The target is a bacterial addiction module toxin of the HicA family.

Target sequence: MAIDYSNLLGLTARKLITALEKDGFILQRQKGATRLFRHHDGRRVTMHVHKPGQTLKIGTLKEIIENEAQWEEDDLKRLKLLT

Starting nanobody, numbered sequentially along the chain: EVQLVESGGGVVQPGGSLRLSCAASGFTVSSVNMYWYRQAAGIERELIASISRDGSTTYVDSVKGRFTISRDNSENTMYLQMNSLRAEDTGLYYCTANVATGEIDGWRQFEEYWGQGTLVTVSS

Modelled complex:
């Protein structure tokens, strides 16, 4: 199942962090712009955030969503990242 | 020292309302992300609401529109207003905070602090 990332262009770091928190990720460590989030089930997400309003490159979005948060399209709809 | 103390739990009929309080010490409630969890008997704790440093709030679908998270900086207290209560809302309610605790090798460390919980019982 492939996610259509064209619908996620312009997604801000703030919105993605809000979605991580809704899915149970909690900030564990931070150094400069680098934030490490952890879920109690062992998942980890690393983000590099210089400004909350910054947008994320599509390659970064794919890594976070598919490999780190392990979200599928239904998760994105539940978390209000897709309509 | 960081402490969180919940209060306001009790017995209420379906359709009723309760307001839970989470009095905080050792940090300022507006400076951290804070959360409400609940735990029904035999079930894992579930996150139900959050409020971030910037005031942004989130809710799980099962409570959205019925519960409201807020905080009062002058009282250093977080609240959960629970309206239209249902039997499935019965459980032990915890407040939590994600508080910075120090720095190791340039990494700012955060820990999650929990209160002891306040019991909410919704029964007819």
């Amino acid at each position: 199942m492939a996610i259509d990332y064209s619908n996620l262009l312009g997604l801000t770091a703030r919105k993605l962090i809000t979605a991580l928190e809704k899915d149970g990720f909690i900030l564990q460590r931070q150094k400069g712009a680098t934030r490490l989030f952890r879920h109690h089930d062992g998942r980890r997400v690393t983000m590099h955030v210089h400004k909350p309003g910054q947008t994320l490159k599509i390659g970064t979005l794919k890594e976070i969503i598919e490999n780190e948060a392990q979200w599928e399209e239904d998760d994105l709809k539940r978390l209000k990242l897709l309509t | 020292e960081v402490q969180l103390v919940e209060s306001g739990g009790g017995v209420v009929q379906p359709g009723g309302s309760l307001r839970l309080s989470c009095a905080a010490s050792g940090f300022t409630v507006s400076s951290v992300n804070m959360y409400w969890y609940r735990q029904a008997a035999g079930i894992e704790r579930e996150l139900i609401a959050s409020i971030s440093r910037d005031g942004s709030t989130t809710y799980v679908d099962s409570v959205k529109g019925r519960f409201t998270i807020s905080r009062d900086n002058s009282e250093n207290t977080m609240y959960l207003q629970m309206n239209s209560l249902r039997a499935e809302d019965t459980g032990l309610y915890y407040c939590t905070a994600n508080v910075a605790t120090g720095e190791i090798d340039g990494w700012r460390q955060f820990e999650e602090y929990w209160g002891q919980g306040t019991l909410v019982t919704v029964s007819s």

The structures and binding effects described here, however plausible, are computed and not measured.

In round 1, the model indicates that N33K+G106W likely diminishes binding greatly. In the starting binder, N33 in CDR1 hydrogen-bonds to target E21, and G106 in CDR3 grazes target Q30 and K31. The variant cannot be placed reliably on the target. Lysine could in principle pair with glutamate, but it is much longer than asparagine, and tryptophan may not fit where the loop has a glycine. Either replacement could be responsible, and the starting design remains the running best.

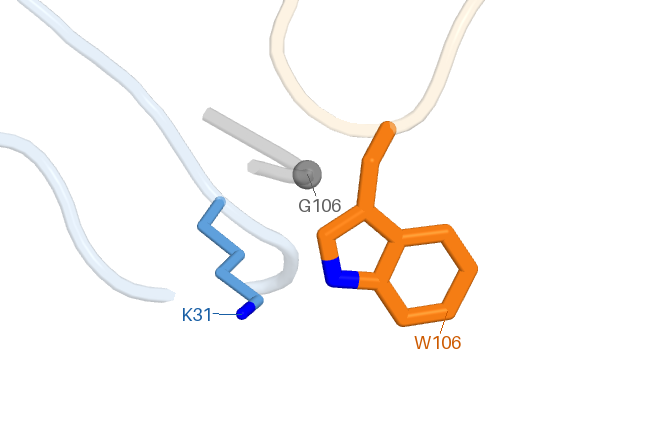
G106W near target K31, with the variant laid onto the earlier pose, the old side chain in gray, the new one in orange and the target in blue. In every panel, a dashed line is a polar contact in that particular model; a bond that most other predictions lack is treated as absent in the text.

Round 2, G106W+F110Y: predicted binding deteriorates sharply versus the running best. Binder F110 in CDR3 rests against L27 and Q28 on a target strand and shares a backbone hydrogen bond with Q28. Again the variant has no dependable pose. The recurrence of G106W casts suspicion on bulk at that position, although the added hydroxyl at 110 may also contribute.

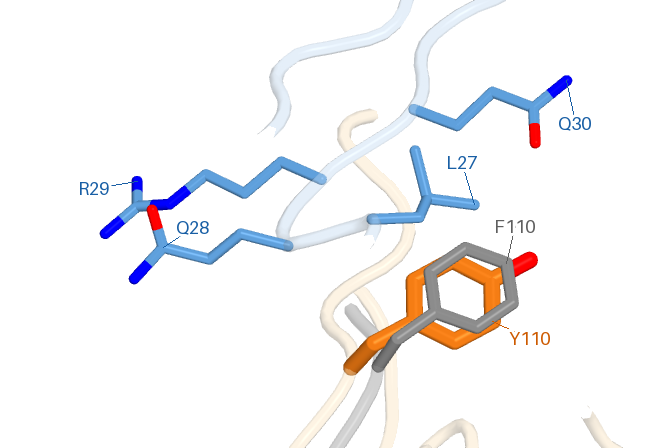
F110Y beside target L27, Q28, R29 and Q30.

In round 3, R108N+F110Q lowers predicted binding steeply. Both original CDR3 residues pair with the target backbone, R108 at Q30 and F110 at Q28, and the model finds no convincing arrangement once they are replaced. Such bonds need no particular side chain, so one possible explanation is that polar glutamine cannot supply the phenyl ring's packing against target L27.

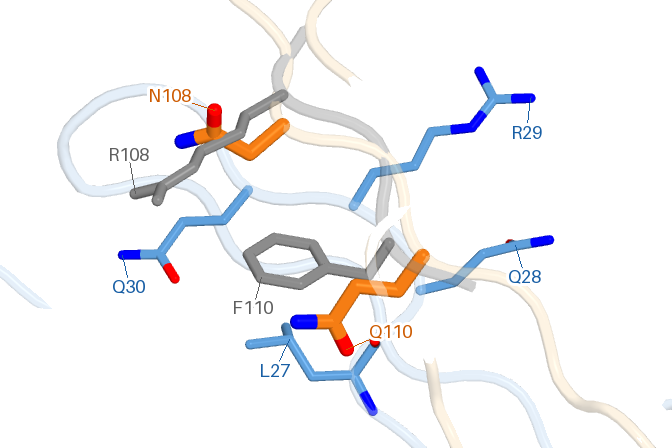
R108N+F110Q along target L27, Q28, R29 and Q30.

Round 4 brings R108Y+E112F. Relative to the running best, predicted affinity is raised. Binder Y108 keeps the backbone bond to target Q30, and F112, also in CDR3, lies against target I26 as the glutamate did. A phenyl ring is plausibly a better partner than a carboxylate for that hydrophobic side chain, though the two replacements are not tested separately. Elsewhere, binder Y35 gains a hydrogen bond to E21 on the target helix, and both Y35 and binder L47 now pack against that residue. This variant becomes the running best.

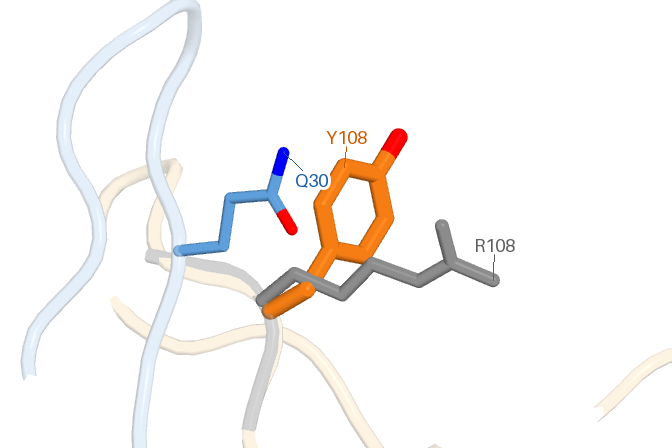
R108Y next to target Q30.

According to the model, Y108F+F112R in round 5 likely diminishes binding. Binder position 108 loses only a hydroxyl and retains its backbone bond to target Q30, while R112 still reaches target I26. With the same partners in contact, the loss may reflect the return of a charged side chain to a nonpolar spot.

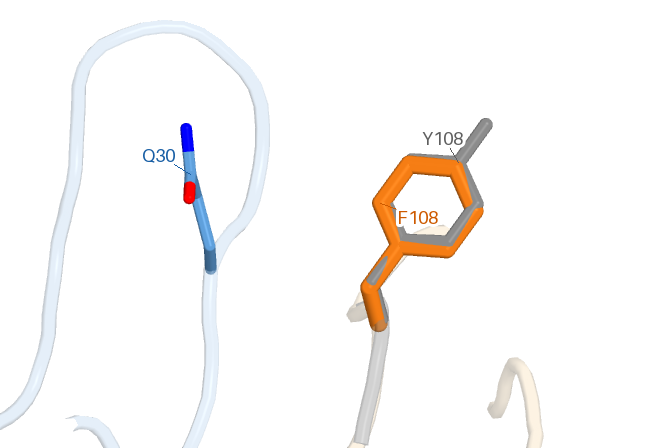
Y108F next to target Q30.

Round 6, Q109L+F112I: computed binding falls far below that of the running best. Binder L109 lies against target R29, as the glutamine did, and I112 stays on target I26, so the contacts alone do not explain the drop. Leucine may be a poor neighbor for a charged arginine, or isoleucine may cover I26 less well than a broad ring.

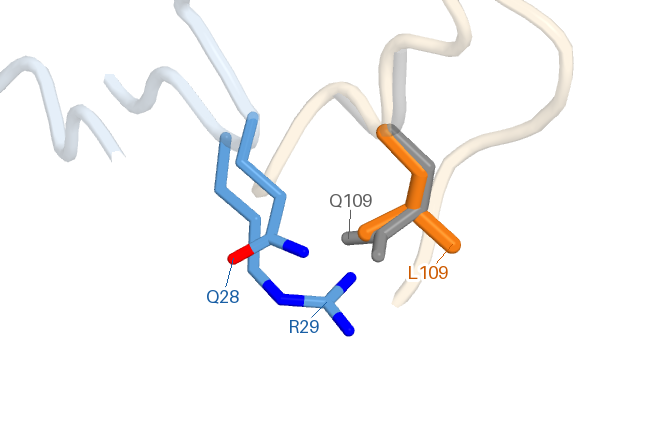
Q109L beside target Q28 and R29.

In round 7, Y108L+F112S lowers modelled binding. The backbone bond from binder position 108 to target Q30 survives, but S112 only brushes target I26. A small polar side chain offers little surface for burying an isoleucine, which makes the lost packing a reasonable explanation, although Y108L may share in the effect.

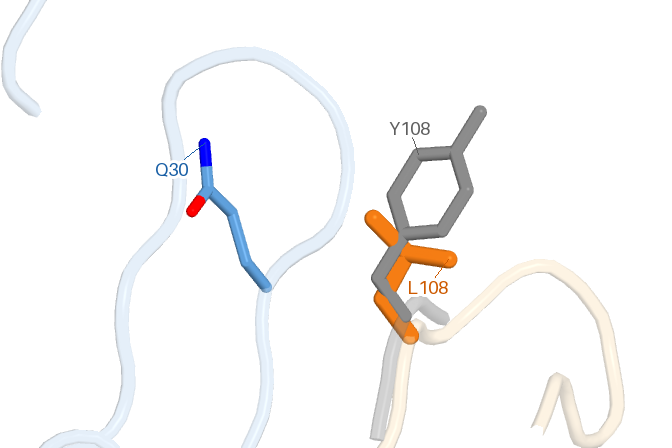
Y108L next to target Q30.

Round 8 tests S56T+Y59E. Predicted affinity is neither appreciably raised nor lowered. In CDR2, T56 packs against R14 on the target helix, which serine only grazed, while E59 gives up the tyrosine's faint contact with target K22. Binder T58 also loses its packing on target T18, and binder D61 its salt bridge to target K80. These gains and losses may cancel, or each may matter little. Neither replacement is carried forward.

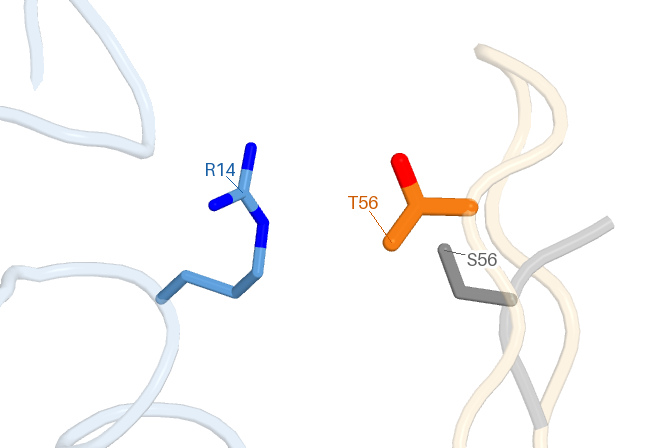
S56T beside target R14.

The model suggests that Y108S+F112E, in round 9, likely weakens binding. Binder S108 maintains the backbone bond to target Q30 and E112 still meets target I26, but binder L47 no longer packs against target E21. Since position 112 is back to its starting residue, the result fits a preference for phenylalanine over glutamate there, with the cost of the serine unknown.

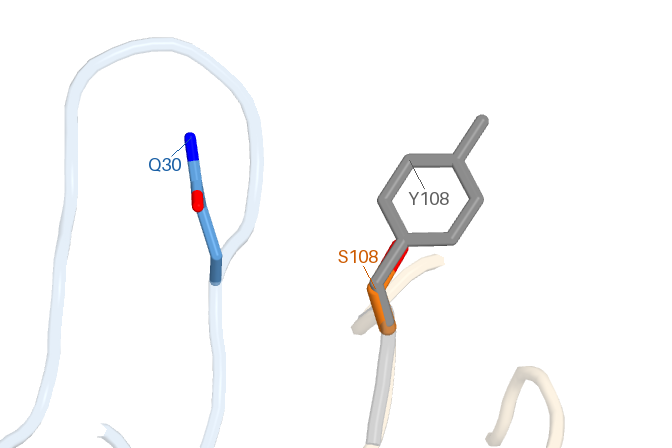
Y108S next to target Q30.

Round 10, N98M+Y108A: predicted binding deteriorates greatly versus the running best. Binder N98 in CDR3 hydrogen-bonds to the backbone of target L27, whereas M98 merely rests against that residue. A108 keeps the bond to target Q30. Binder W107 gains contact with target L36, and binder T58 loses its packing on target T18. Methionine lacks the asparagine amide and may leave a target backbone group without a partner, while alanine may give the loop less support.

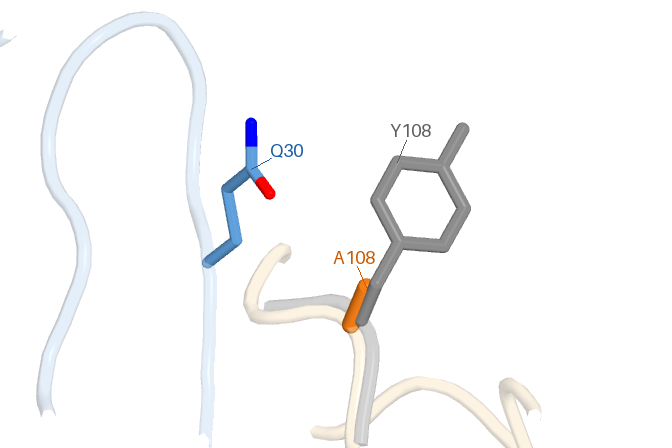
Y108A next to target Q30.

In round 11, W107F+F112V lowers computed binding severely. In the running best, W107 in CDR3 spreads across target R29, Q30, K31 and T34, and F112 covers target I26. The variant yields no trustworthy pose, so its contacts cannot be read. Shrinking both side chains plausibly removes packing at both ends of the segment that pairs with the target strand.

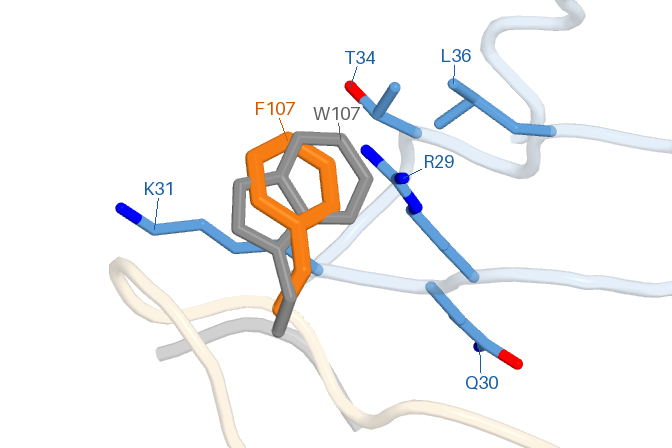
W107F among target R29, Q30, K31, T34 and L36.

Round 12 introduces D105S+F112Y. Relative to the running best, expected affinity is much lower. Binder S105 preserves the backbone hydrogen bond to target K31, and Y112 remains against target I26, so the contacts offer no clear cause. Removing a negative charge near the lysine could be costly, as could bringing a hydroxyl close to the isoleucine.

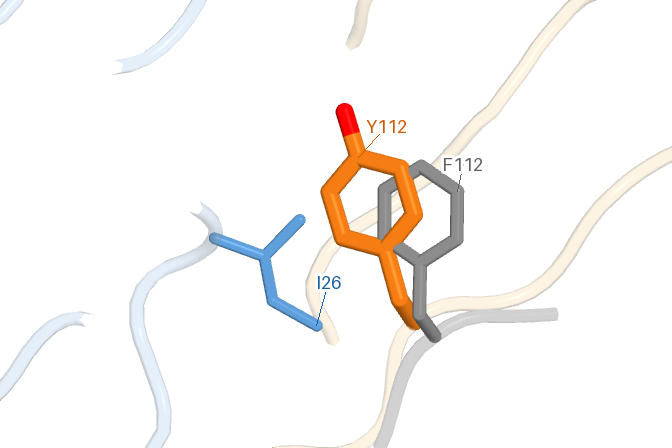
F112Y beside target I26.

By the model's account, T58L+F110Y in round 13 likely diminishes binding. Binder L58 in CDR2 reaches target K22 as well as T18. Y110 keeps the contacts with target L27 and Q28, including the backbone bond, but loses the packing on target R29 that F110 has in the running best. Binder Y35 and L47 also stop packing against target E21. The larger side chains may shift the binder enough to cost more than the added helix contact returns.

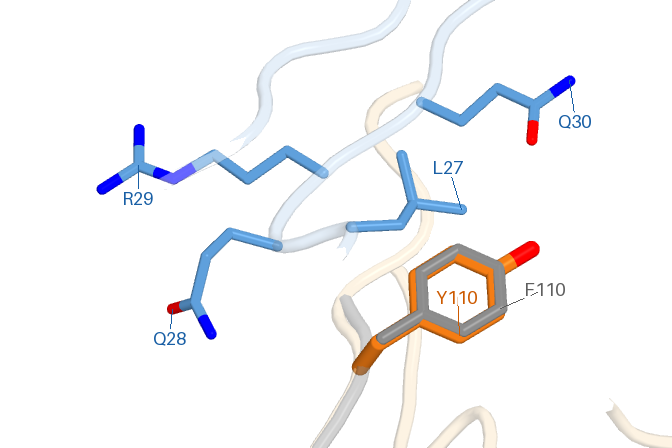
F110Y alongside target L27, Q28, R29 and Q30.

Round 14, N98G+G106E: modelled binding drops far below that of the running best. The variant has no reliable placement on the target. N98G removes the binder side chain that bonds to the backbone of target L27, and G106E adds one where glycine skims target Q30 and K31. Any attraction to the lysine appears insufficient. As with G106W, the result is consistent with a need for glycine's small size or flexibility, but the lost asparagine could also explain it.

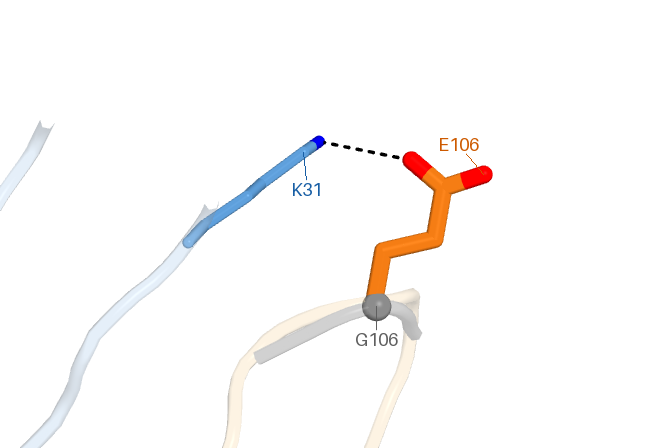
G106E near target K31.

In round 15, Y59E+W107Y lowers predicted binding. Binder Y107 still lies across target R29, Q30 and K31 but no longer reaches T34, and E59 loses a light touch on target K22. Binder R53 also comes close to target R35, bringing two positive charges together. Because Y59E was part of a neutral pair in round 8, the smaller ring at 107 is the likelier cause.

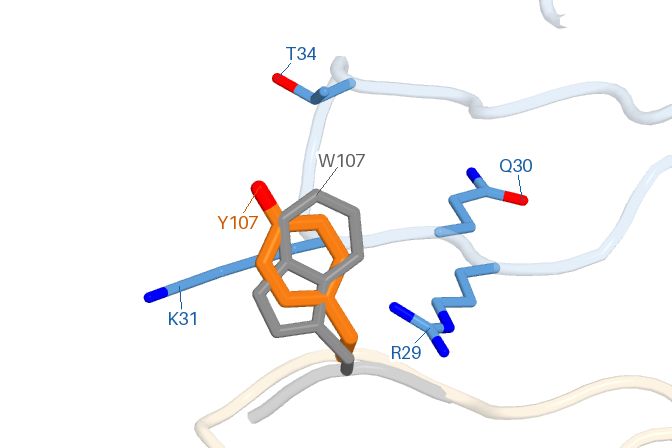
W107Y among target R29, Q30, K31 and T34.

Round 16 tries S56G+T58A. Computed affinity stays about level with the running best. Binder G56 loses the serine's marginal contact with target R14, and A58 only grazes target T18, where threonine packed. Trimming both side chains has so little effect that these CDR2 positions seem to contribute only modestly. The running best is unchanged.

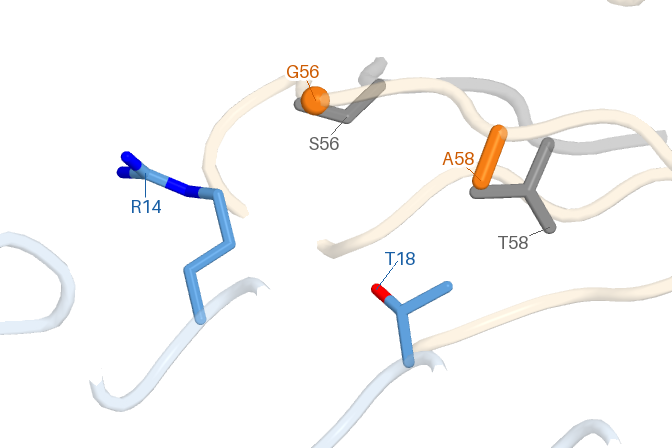
S56G+T58A beside target R14 and T18.

The prediction for round 17 is that S56E+W107S likely weakens binding by a wide margin. Binder E56 turns a faint contact with target R14 into a salt bridge, while S107 retains contact with target R29 and K31 but loses Q30 and T34. The new charge pair apparently cannot make up for the missing indole, whose broad face suits the long aliphatic stems of these polar target side chains. That reading agrees with the losses in the rounds containing W107F and W107Y.

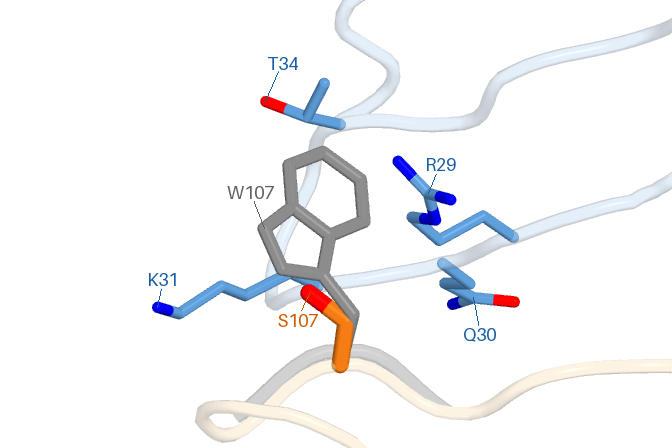
W107S among target R29, Q30, K31 and T34.

Round 18, Y108V+Q109E: predicted binding improves over the running best. Binder V108 keeps the backbone bond to target Q30, and E109 lies against target R29 as the glutamine did, so no new contact at either position explains the gain. Valine favors an extended backbone and may steady the strand pairing. Glutamate puts a negative charge near the arginine, although no salt bridge between them is modelled. Either or both may help, and both are kept.

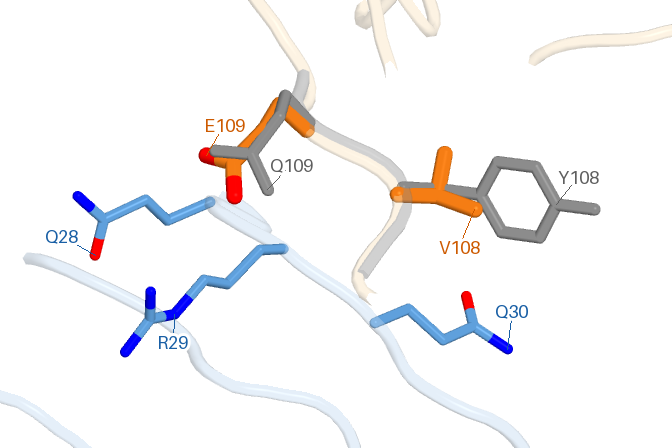
Y108V+Q109E along target Q28, R29 and Q30.

The best design overall is the round 18 variant, which carries R108V+Q109E+E112F relative to the start. Its predicted binding is far better than that of the starting nanobody, and its interface is modelled with moderate confidence.

Final sequence: EVQLVESGGGVVQPGGSLRLSCAASGFTVSSVNMYWYRQAAGIERELIASISRDGSTTYVDSVKGRFTISRDNSENTMYLQMNSLRAEDTGLYYCTANVATGEIDGWVEFEFYWGQGTLVTVSS

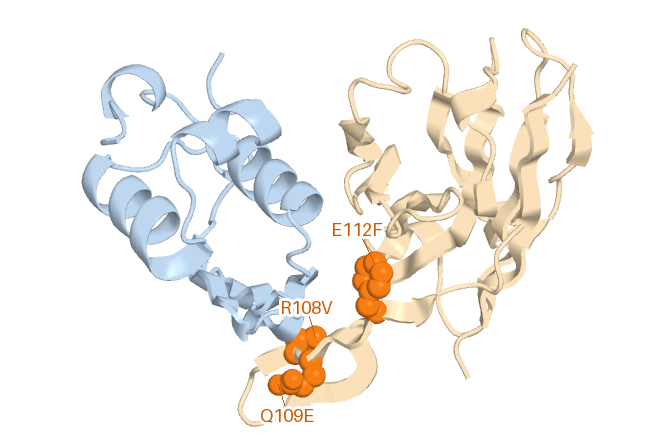
The whole final complex, with the target in pale blue, the binder in pale orange and the side chains that differ from the start as orange spheres.

The predictions favor a binder whose CDR3 runs along the target strand from I26 to K31. Binder positions 108 and 110 pair with the backbone of target Q30 and Q28, flanked by hydrogen bonds from N98 to target L27 and from D105 to target K31. Since all replacements come in pairs, individual side-chain preferences are inferences. The favored set is tryptophan at 107 for broad packing, phenylalanine at 110 over target L27 to R29, and phenylalanine at 112 on target I26. Valine at 108 with glutamate at 109 is the best combination tried there, and the amide of N98, the acid of D105 and the small, flexible G106 are best retained.

On the target helix, binder Y35 and L47 meet E21, L47 also meets K22, D54 and S56 engage R14, and T58 rests on T18. Binder D61 adds a salt bridge to target K80. Positions 56, 58 and 59 tolerate some change, though no variant altering them improves predicted binding. The predictions argue against shrinking W107, adding a side chain at 106, or replacing F110 or F112, even with tyrosine, and against giving up CDR3 packing in exchange for an extra contact on the helix.